Q: What surface of the target does this binder cover? The target is a DUF86 domain-containing protein, known from a marine sediment metagenome, and the binder is a nanobody. Both are numbered sequentially along the chains shown.
Target sequence: MAEQKALQKLLEQLEEHLLTIDQMSFTLEELLSSIDIQHLIERRLQLSIEICIDIASHVAAEKKLPGRERAADVFLLLGKHKIIDEKLAEKLARAVGFRNILIHEYAKINHHLVYHYYEQDLDDLRKFAQQIGNKFL
Starting binder: QVQLQESGGGLVQPGGSLRLSCIASGRTSSIYIVGWFRQVPGKERTFVSGILWRSDTPYYVNSVKGRFTISRDRAKNTVYLQMNSLKPEDTAVYYCAAYDYREDYYYWGQGTQVTVSS

Folding the sequences together gives this model.
């Protein structure tokens, strides 16, 4: 009950963030020329991926799976234990890589990767939420 | 561990062309992106172009889009940067870099000098 309620709250927070991203509409050119769009989409993507990491860590702990130091490895662990599809687990592990690139000062990630993720890869986060919800709620 | 070896730099006149190569060796299974950064003395390295390792999707900064083309030869594990219509502001040391998303770590090559000058 308490663990299902905590997991449900995390899934609701993720959906709320994804809906705020869905309300945005911009071209690559608009992203490149607007610091406000850059900051807003980057923050929303970062937070969405961080909630996915929190969900994955919660599920791993509830299933008493071994701890992992790297967030990407938590998703791979869920895939290995068939909690989510292995191909989806690999995509979420790479989403951690995208999030880490966003926050690295050296990389000062180009907004082309941000636009690619915004346009083509968000659905992986929705699929993750759906597979977790279906399995545990 | 990934090792990167660049080549192809040199001196060229404005409007000229160069092709940079980066041979990647070692274990590349968790590489997310391979690309090119450049650095002018006294400034930080800045991204130029990259290619997603799984999909071969290319990316460019605006200042080089239309002039530079990144590509990959999977058989040779080599990434190329074709640089056309070179300008003096393209003068820099160009570094190949590979980002490993599981280790959260950039592997870097040694750099190759590109000089665009009359």
């Amino acid at each position: 009950m308490a663990e299902q309620k905590a997991l449900q709250k995390l899934l609701e927070q993720l959906e709320e963030h994804l809906l705020t991203i869905d309300q945005m509409s911009f071209t690559l050119e608009e992203l490149l020329s607007s610091i406000d769009i850059q900051h807003l989409i980057e923050r929303r993507l970062q937070l969405s991926i961080e909630i996915c990491i929190d969900i994955a860590s919660h599920v791993a702990a509830e299933k008493k799976l071994p701890g992992r130091e790297r967030a990407a490895d938590v998703f791979l662990l869920l895939g290995k234990h068939k909690i989510i599809d292995e191909k989806l687990a690999e995509k979420l592990a790479r989403a951690v890589g995208f999030r880490n690139i966003l926050i690295h000062e050296y990389a000062k990630i180009n907004h082309h990767l941000v636009y690619h993720y915004y346009e083509q890869d968000l659905d992986d986060l929705r699929k993750f939420a759906q597979q977790i919800g279906n399995k545990f709620l | 561990q990934v090792q990167l070896q660049e080549s192809g730099g040199g001196l060229v006149q404005p409007g000229g062309s160069l092709r940079l190569s980066c041979i990647a060796s070692g274990r590349t299974s968790s590489i997310y992106i391979v690309g090119w950064f450049r650095q002018v003395p006294g400034k930080e390295r800045t991204f130029v172009s990259g290619i997603l390792w799984r999909s071969d999707t290319p990316y460019y900064v605006n200042s080089v889009k239309g002039r530079f083309t990144i590509s990959r030869d999977r058989a040779k594990n080599t990434v190329y940067l074709q640089m056309n219509s070179l300008k003096p502001e393209d003068t820099a040391v160009y570094y190949c870099a590979a980002y490993d998303y599981r280790e959260d770590y950039y592997y870097w090559g040694q750099g190759t000098q590109v000089t665009v000058s009359s």

A: Mostly helical surface. One patch holds the target's A93, R94, G97, F98, N100 and I101, another its H112, L113 and H116, with R70 and D73 nearby. In the starting model, the binder's CDR1 residue Y32 and CDR3 residue Y99 cover the first patch, Y59 in CDR2 covers the second, and R102 in CDR3 pairs with the target's D73. The binder's R54 sits close to the target's R94, positive beside positive. All of this, including every effect on binding discussed here, is estimated from modeled structures and has not been tested by experiment.

Q: The starting design is the first incumbent. Rate R54E, T57S and Y59F, all in CDR2: helps, hurts, or neutral?

A: Helps, by a large predicted margin, so all three are carried forward. R54 lay against the target's R94 despite the matching charge; E54 keeps that contact with an opposite charge, which probably suits the spot better. F59 still covers the target's H112 and L113 but loses H116, while S57 only grazes H116, where T57 touched nothing. A backbone hydrogen bond from the binder's E103 to R70 disappears. The substitutions came together, so none can claim the gain alone.

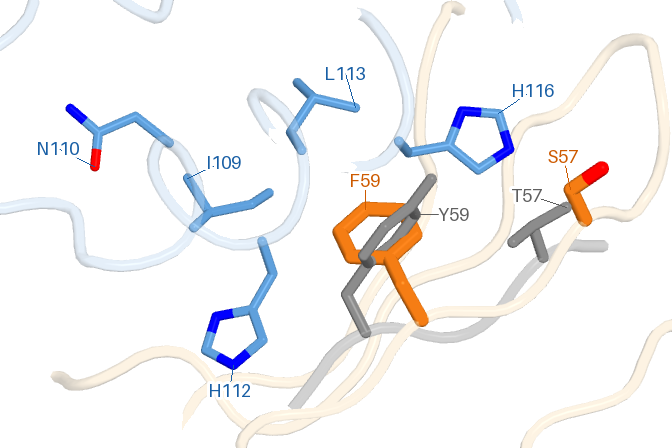
Close-up of Y59F and T57S near the target's H112, L113 and H116, with the old side chains gray, the new ones orange and the target's residues blue. Each close-up shows one of several predicted models, with close polar atoms joined by dashes; some don't hold up in repeat predictions, and the text doesn't count them.

Q: The incumbent now carries E54, S57 and F59. Would I33F in CDR1, S57A in CDR2 and Y99I in CDR3 likely compromise the hold of the binder on the target?

A: Yes, likely compromising it; the predicted hold is plainly weaker, and the incumbent stays. F33 actually settles more firmly than I33 against the target's I101 and L113, and A57 grazes H116 just as S57 did. Y99 lay against G97 and I101, whereas I99 keeps only I101. Losing the aromatic ring there may be part of the cost, though the trial doesn't isolate it. The binder's D104 also gives up its packing against N100.

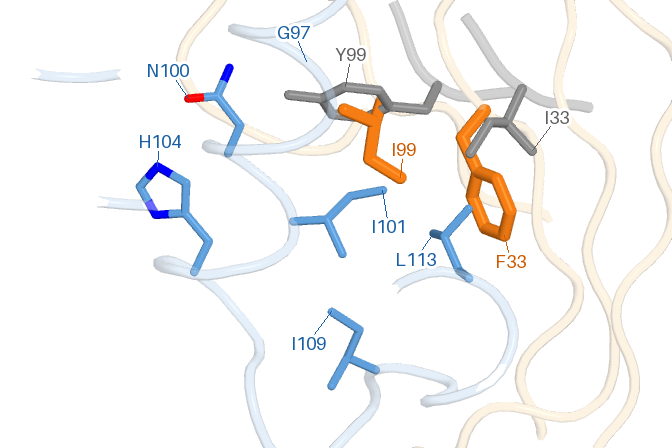
Close-up of Y99I and I33F beside the target's G97, N100, I101 and L113.

Q: Does S57I in CDR2 with E103P in CDR3 leave the binding affinity of the binder intact?

A: No, affinity is predicted to drop, and the incumbent is kept. I57 makes fuller contact with the target's H116 than S57 did. E103, however, formed a salt bridge with the target's R70, and P103 merely grazes that residue. Proline has no charge to offer an arginine, which probably matters here. Extra contacts from the binder's Y101 and R102 to A72 don't make up the difference.

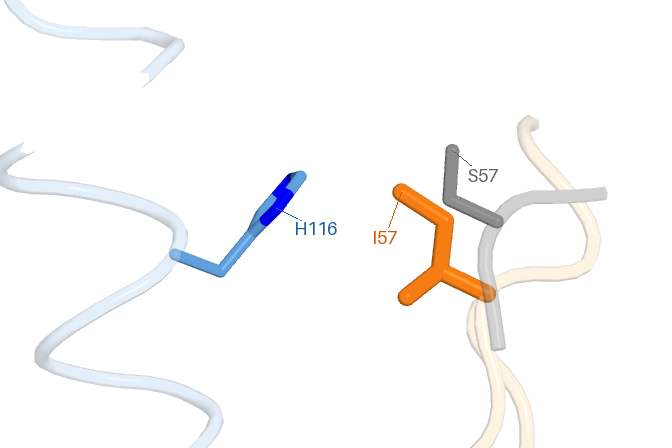
Close-up of S57I beside the target's H116.

Q: Rate Y32F in CDR1 with Y99F in CDR3: helps, hurts, or neutral?

A: Hurts, and the predicted loss is large; the incumbent stands. Y32 spans the target's R94, G97, F98 and I101, and Y99 covers G97 and I101. With both changed to phenylalanine, the model no longer gives a placement to rely on, so there are no new contacts to compare. Each substitution removes only a hydroxyl group, and the old contacts don't explain so large a fall.

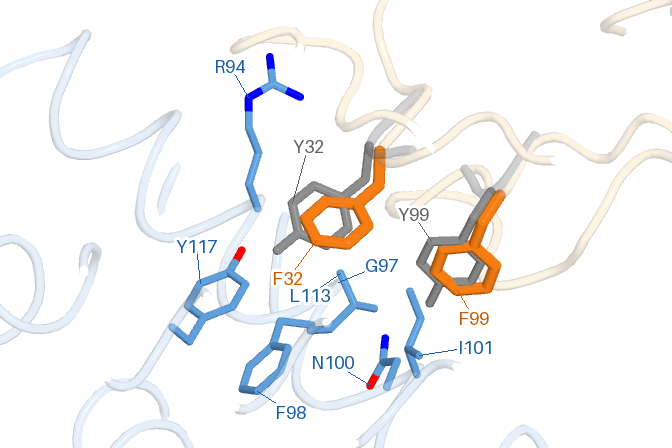
Close-up of Y32F and Y99F around the target's R94, G97, F98 and I101.

Q: Would E54A in CDR2 and Y99W in CDR3 likely compromise the hold of the binder on the target?

A: Yes, and severely by prediction, so neither is adopted. E54 rests against the target's R94, and Y99 against G97 and I101. The variant's modelled position is too uncertain to read contacts from. Alanine is small and uncharged beside R94, while tryptophan is bulkier than tyrosine. Either might be at fault, and the trial can't separate them.

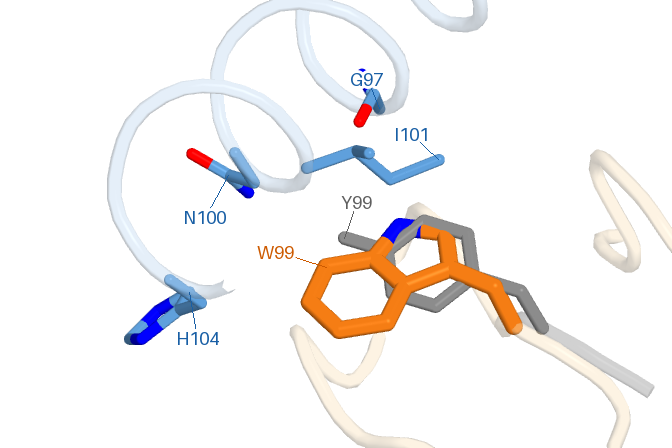
Close-up of Y99W near the target's G97, N100 and I101.

Q: Does the set Y32S in CDR1, L52V in CDR2 and D104Y in CDR3 leave the binding affinity of the binder intact?

A: No, a large drop in affinity is predicted, and the incumbent is unchanged. Y32 covers R94, G97, F98 and I101 on the target, L52 meets H116, and D104 lies against N100 while hydrogen-bonding to H104. Again the variant has no dependable placement. Serine is far smaller than tyrosine and could not cover the same area, a plausible contributor, but the other two substitutions remain suspects as well.

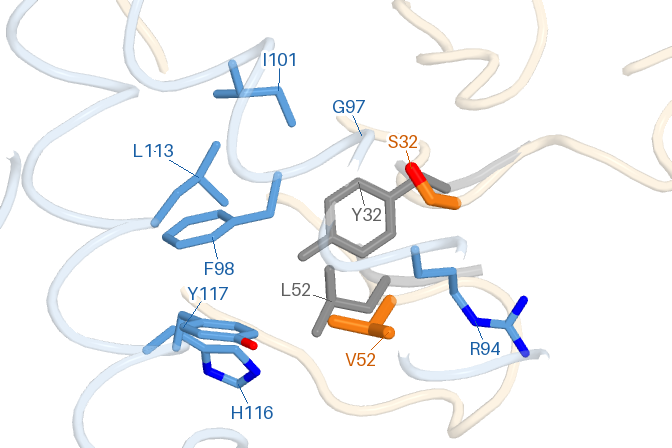
Close-up of Y32S and L52V near the target's R94, G97, F98, I101 and H116.

Q: Rate Y32L in CDR1 with E54Q in CDR2: helps, hurts, or neutral?

A: Neutral, as predicted, so the incumbent is retained. L32 still covers the target's R94 and G97 but gives up F98 and I101. Q54 stays against R94 without a negative charge. The binder's L52 gains contact with L113, which may offset some of the loss. Glutamine is close to glutamate in size, so reach toward R94 may count for as much as charge.

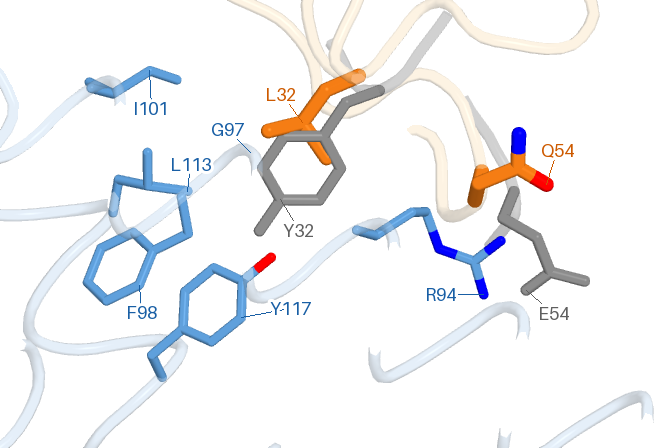
Close-up of Y32L and E54Q around the target's R94, G97, F98 and I101.

Q: Would I33F in CDR1, F59P in CDR2 and Y106V in CDR3 likely compromise the hold of the binder on the target?

A: Yes, likely compromising it: binding is predicted to be weaker, and the incumbent remains. F33 sits more firmly on the target's L113, and V106 finds the target's own Y106. But F59 covered H112 and L113, while P59 reaches only H116. Proline is smaller and not aromatic, so it is probably a poor replacement there. The binder's D104 also loses both its packing against N100 and its hydrogen bond to H104.

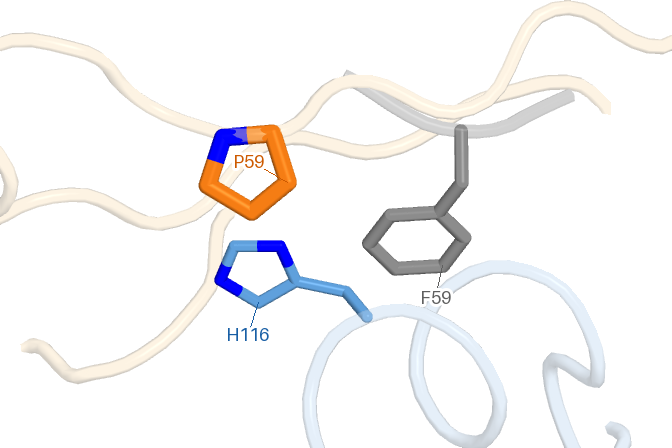
Close-up of F59P by the target's H116, with the old binder laid onto the new pose.

Q: Does S55D in CDR2 with D104L in CDR3 leave the binding affinity of the binder intact?

A: No, affinity is predicted to increase, plainly, and both substitutions join the incumbent. D104 lay against the target's N100 and hydrogen-bonded to H104. L104 gives up that bond, keeps N100 and adds V96, a greasy neighbor that probably suits leucine better than a charged side chain. D55 only grazes H116, where S55 made no contact. The two arrived together, so the credit stays shared.

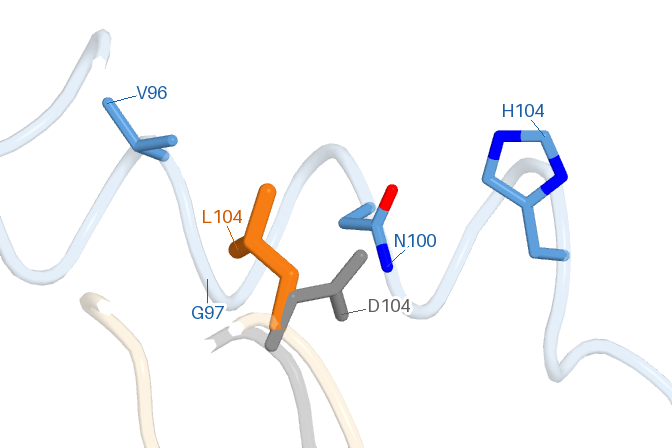
Close-up of D104L near the target's V96, N100 and H104.

Q: With D55 and L104 now in the incumbent, rate S57R and F59L, both in CDR2: helps, hurts, or neutral?

A: Hurts, with a large predicted loss, so the incumbent holds. In this incumbent F59 covers the target's H112, L113 and H116; L59 keeps the last two and loses H112. R57 makes fuller contact with H116 than S57 did. Leucine lacks phenylalanine's aromatic ring, which may weaken this patch, but the contact changes look too small to explain the whole fall.

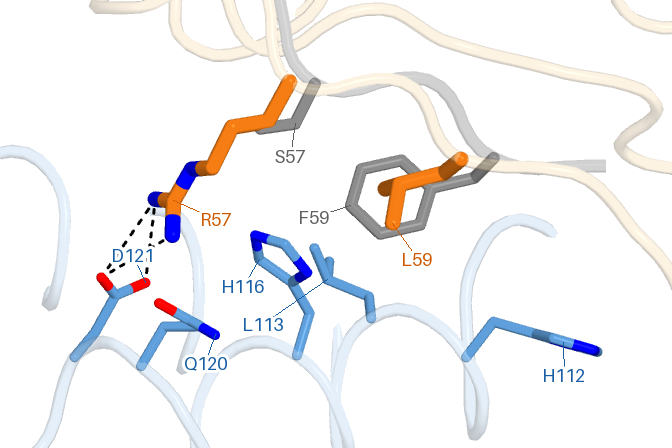
Close-up of F59L and S57R near the target's H112, L113 and H116.

Q: Would S30D in CDR1 and Y99F in CDR3 likely compromise the hold of the binder on the target?

A: Unlikely; the predicted hold stays about the same, and the incumbent is kept. Residue 30 touches nothing on the target before or after. Y99 lies against G97 and I101 and hydrogen-bonds to N100; F99 loses the bond but covers all three residues. The retained aromatic packing probably compensates for the missing hydroxyl.

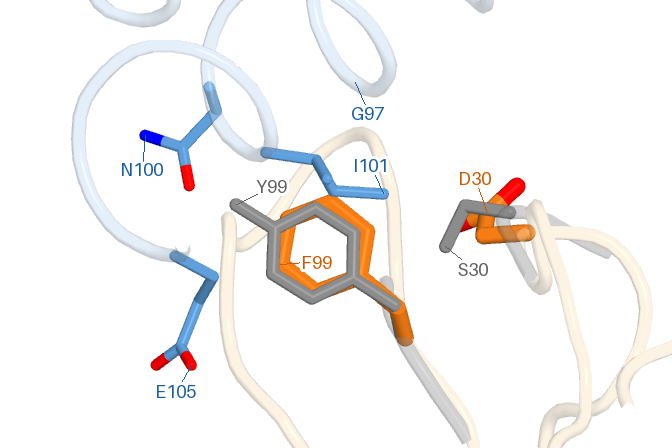
Close-up of Y99F and S30D near the target's G97, N100 and I101.

Q: Does the CDR3 set R102M, E103L and L104T leave the binding affinity of the binder intact?

A: No, affinity is predicted to drop sharply, and none of the three is kept. R102 pairs with the target's D73, and E103 with its R70. M102 and L103 cannot form salt bridges, and T104 grazes N100 without reaching V96. Losing two charge pairs at once is a likely reason, though the change at 104 may add to the damage.

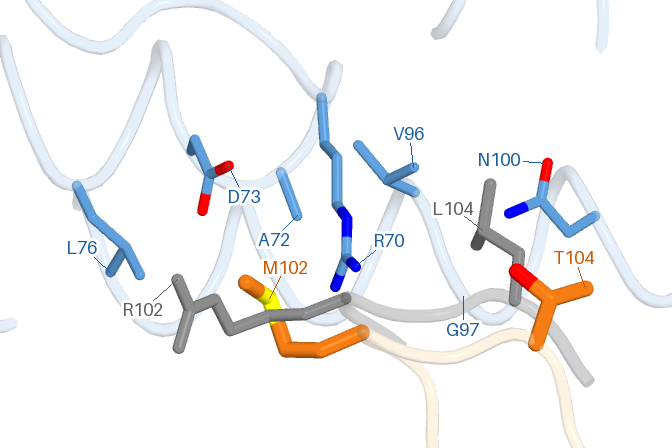
Close-up of R102M and L104T around the target's R70, A72, D73, V96 and N100.

Q: Rate F59I in CDR2 with Y99P and L104S in CDR3: helps, hurts, or neutral?

A: Hurts, heavily by prediction, and the incumbent stays put. F59 covers H112, L113 and H116 on the target, Y99 covers G97 and I101 with a hydrogen bond to N100, and L104 covers V96 and N100. The variant can't be placed with any certainty. Two aromatic rings and a greasy side chain go at once, which probably strips too much from the interface, but no single culprit emerges.

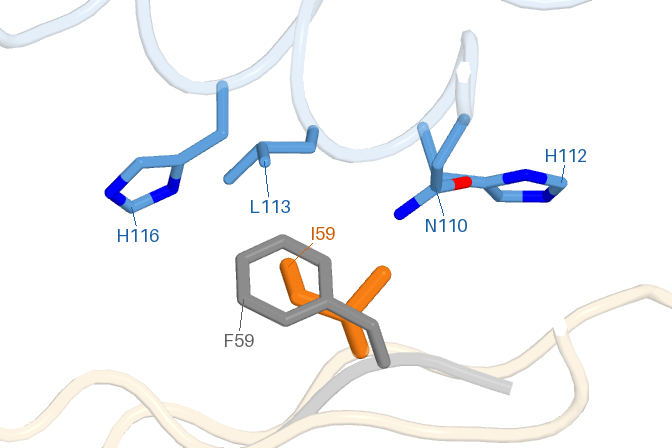
Close-up of F59I near the target's H112, L113 and H116.

Q: Would Y99F and Y101F, both in CDR3, likely compromise the hold of the binder on the target?

A: Unlikely; the hold is predicted to stay about the same, and the incumbent is retained. F99 trades the hydrogen bond to the target's N100 for packing against it, still touching G97 and I101. F101 keeps A93 and R94 but loses A72. Both positions remain aromatic, which is probably why so little changes.

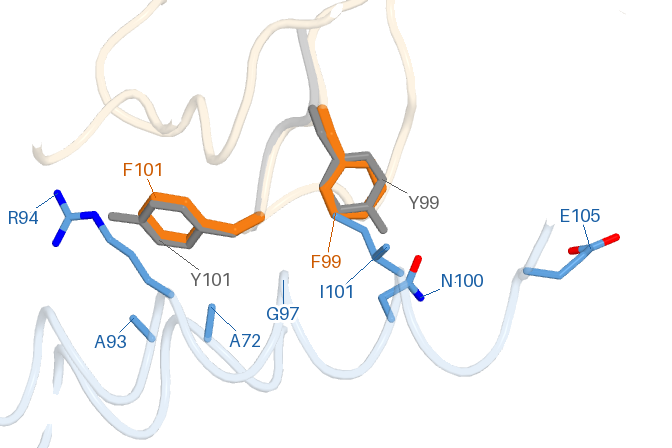
Close-up of Y101F and Y99F near the target's A72, A93, R94, G97, N100 and I101.

Q: Does D55R in CDR2, with Y99F and E103R in CDR3, leave the binding affinity of the binder intact?

A: No, a large drop is predicted, and the incumbent is unchanged. D55 only grazes H116, while E103 holds the target's R70 in a salt bridge. The variant's placement is unreliable, so its contacts can't be read. An arginine at 103 would put positive charge where the partner is already positive, a likely problem. Y99F looks a less likely cause, having been neutral in two earlier pairings.

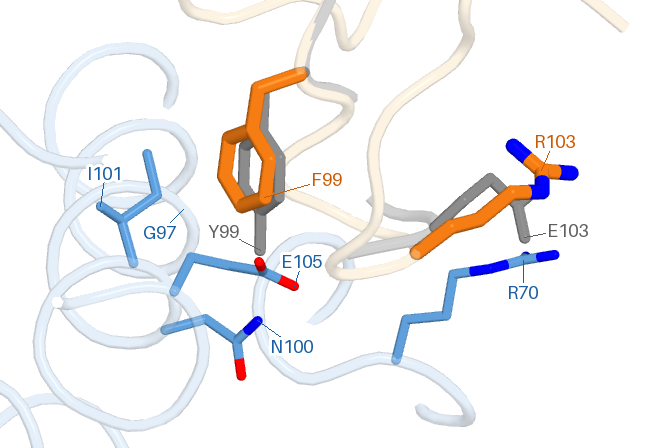
Close-up of Y99F and E103R near the target's R70, G97, N100 and I101, with the variant laid onto the earlier design's pose.

Q: Rate F59Y in CDR2 with L104Y in CDR3: helps, hurts, or neutral?

A: Hurts, by a wide predicted margin; the incumbent stands. F59 covers the target's H112, L113 and H116, and L104 covers V96 and N100. No trustworthy arrangement comes out of the model for the pair. Tyrosine is much larger than leucine and may not fit at 104, but the contacts can't confirm that, and F59Y isn't tested alone.

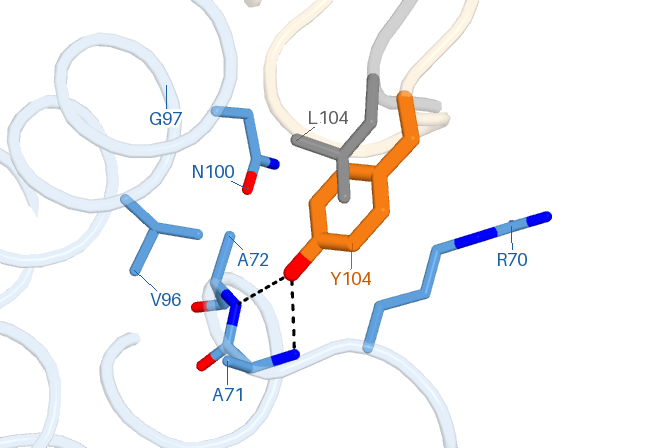
Close-up of L104Y near the target's V96 and N100.

Q: Would F59Y in CDR2, with Y101F and L104D in CDR3, likely compromise the hold of the binder on the target?

A: Yes, likely compromising it; predicted binding is plainly weaker, and the incumbent remains. Y59 keeps all three of its target contacts and adds a hydrogen bond to H116. F101 loses only A72. D104 regains the hydrogen bond to H104 but loses V96. Swapping a greasy side chain for a charged one beside that valine is the likeliest cost, though the trial doesn't prove it.

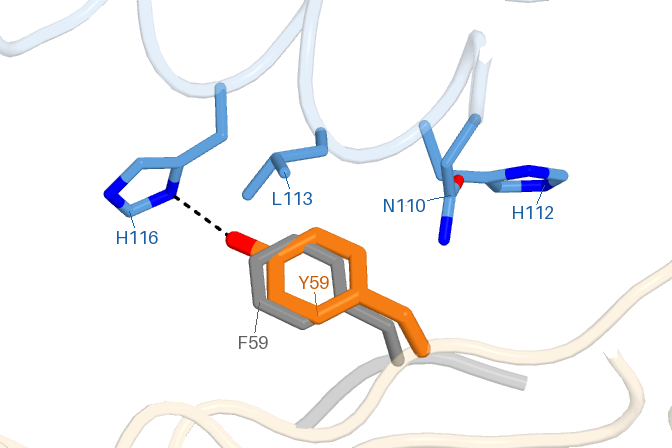
Close-up of F59Y near the target's H112, L113 and H116.

Q: Does the CDR3 set Y99F, Y105K and Y106E leave the binding affinity of the binder intact?

A: No, affinity is predicted to increase, plainly, and all three substitutions are carried forward. The binder's Y106 lay against the target's E105; E106 instead packs against the target's Y106 and hydrogen-bonds to it. F99 shifts from G97 and I101 to that same tyrosine. K105, like Y105, touches nothing. The new polar contact at 106 may help, but the gain belongs to the set.

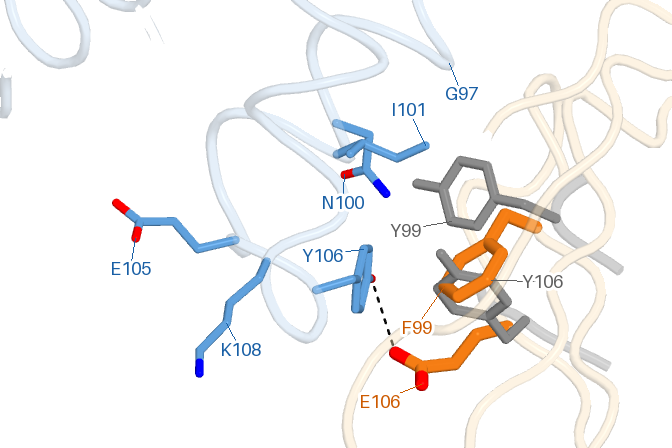
Close-up of Y99F and Y106E near the target's G97, N100, I101, E105 and Y106.

Q: Which design is the best overall, and how does it compare with the start?

A: The one just described, carrying R54E, S55D, T57S, Y59F, Y99F, D104L, Y105K and Y106E. It is predicted to bind far better than the starting design, and its modelled interface is confident.
Final binder: QVQLQESGGGLVQPGGSLRLSCIASGRTSSIYIVGWFRQVPGKERTFVSGILWEDDSPFYVNSVKGRFTISRDRAKNTVYLQMNSLKPEDTAVYYCAAFDYRELKEYWGQGTQVTVSS

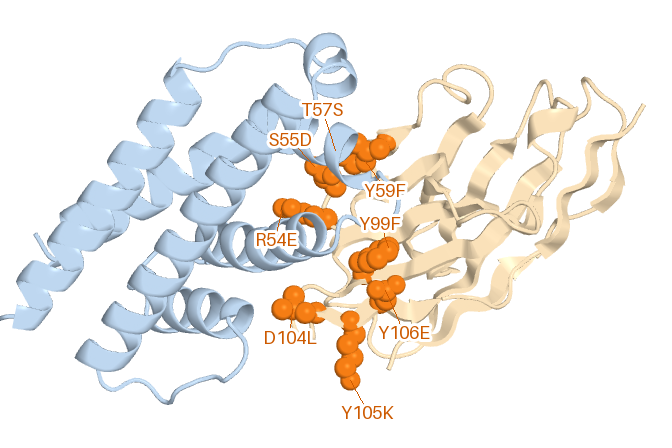
The whole final complex, with the target pale blue, the binder pale orange and the side chains that differ from the start shown as orange spheres.

Q: So what does this target want from a binder?

A: The predictions favor matching charge at the edges and greasy or aromatic cover between. At 54, they favor glutamate facing the target's K91 and R94; glutamine held up in one pairing, while arginine puts like charges together. At 102 and 103, keep arginine for D73 and glutamate for R70, since every trial that removed either charge lost ground, always alongside other changes.

At 59, favor an aromatic ring over H112, L113 and H116. Phenylalanine is in the best design, and proline, leucine and isoleucine all appear in losing sets. Tyrosine keeps the contacts, but its own effect is unresolved. At 99, tyrosine and phenylalanine both serve, while isoleucine, tryptophan and proline came with losses. At 101, phenylalanine seems an acceptable stand-in for tyrosine.

At 104, leucine against V96 and N100 looks best; aspartate, threonine, serine and tyrosine all sat in weaker sets. At 106, glutamate can hydrogen-bond to the target's Y106, though its separate value is unknown. Position 32 is less clear: tyrosine gives the broadest cover and leucine was tolerated, yet phenylalanine and serine both appeared in sets that lost a reliable pose. Above all, avoid placing positive charge by R70 or R94, and don't count added contact as a gain in itself: bulkier side chains at 33 and 57 touched more of the target in sets that were still predicted to bind worse.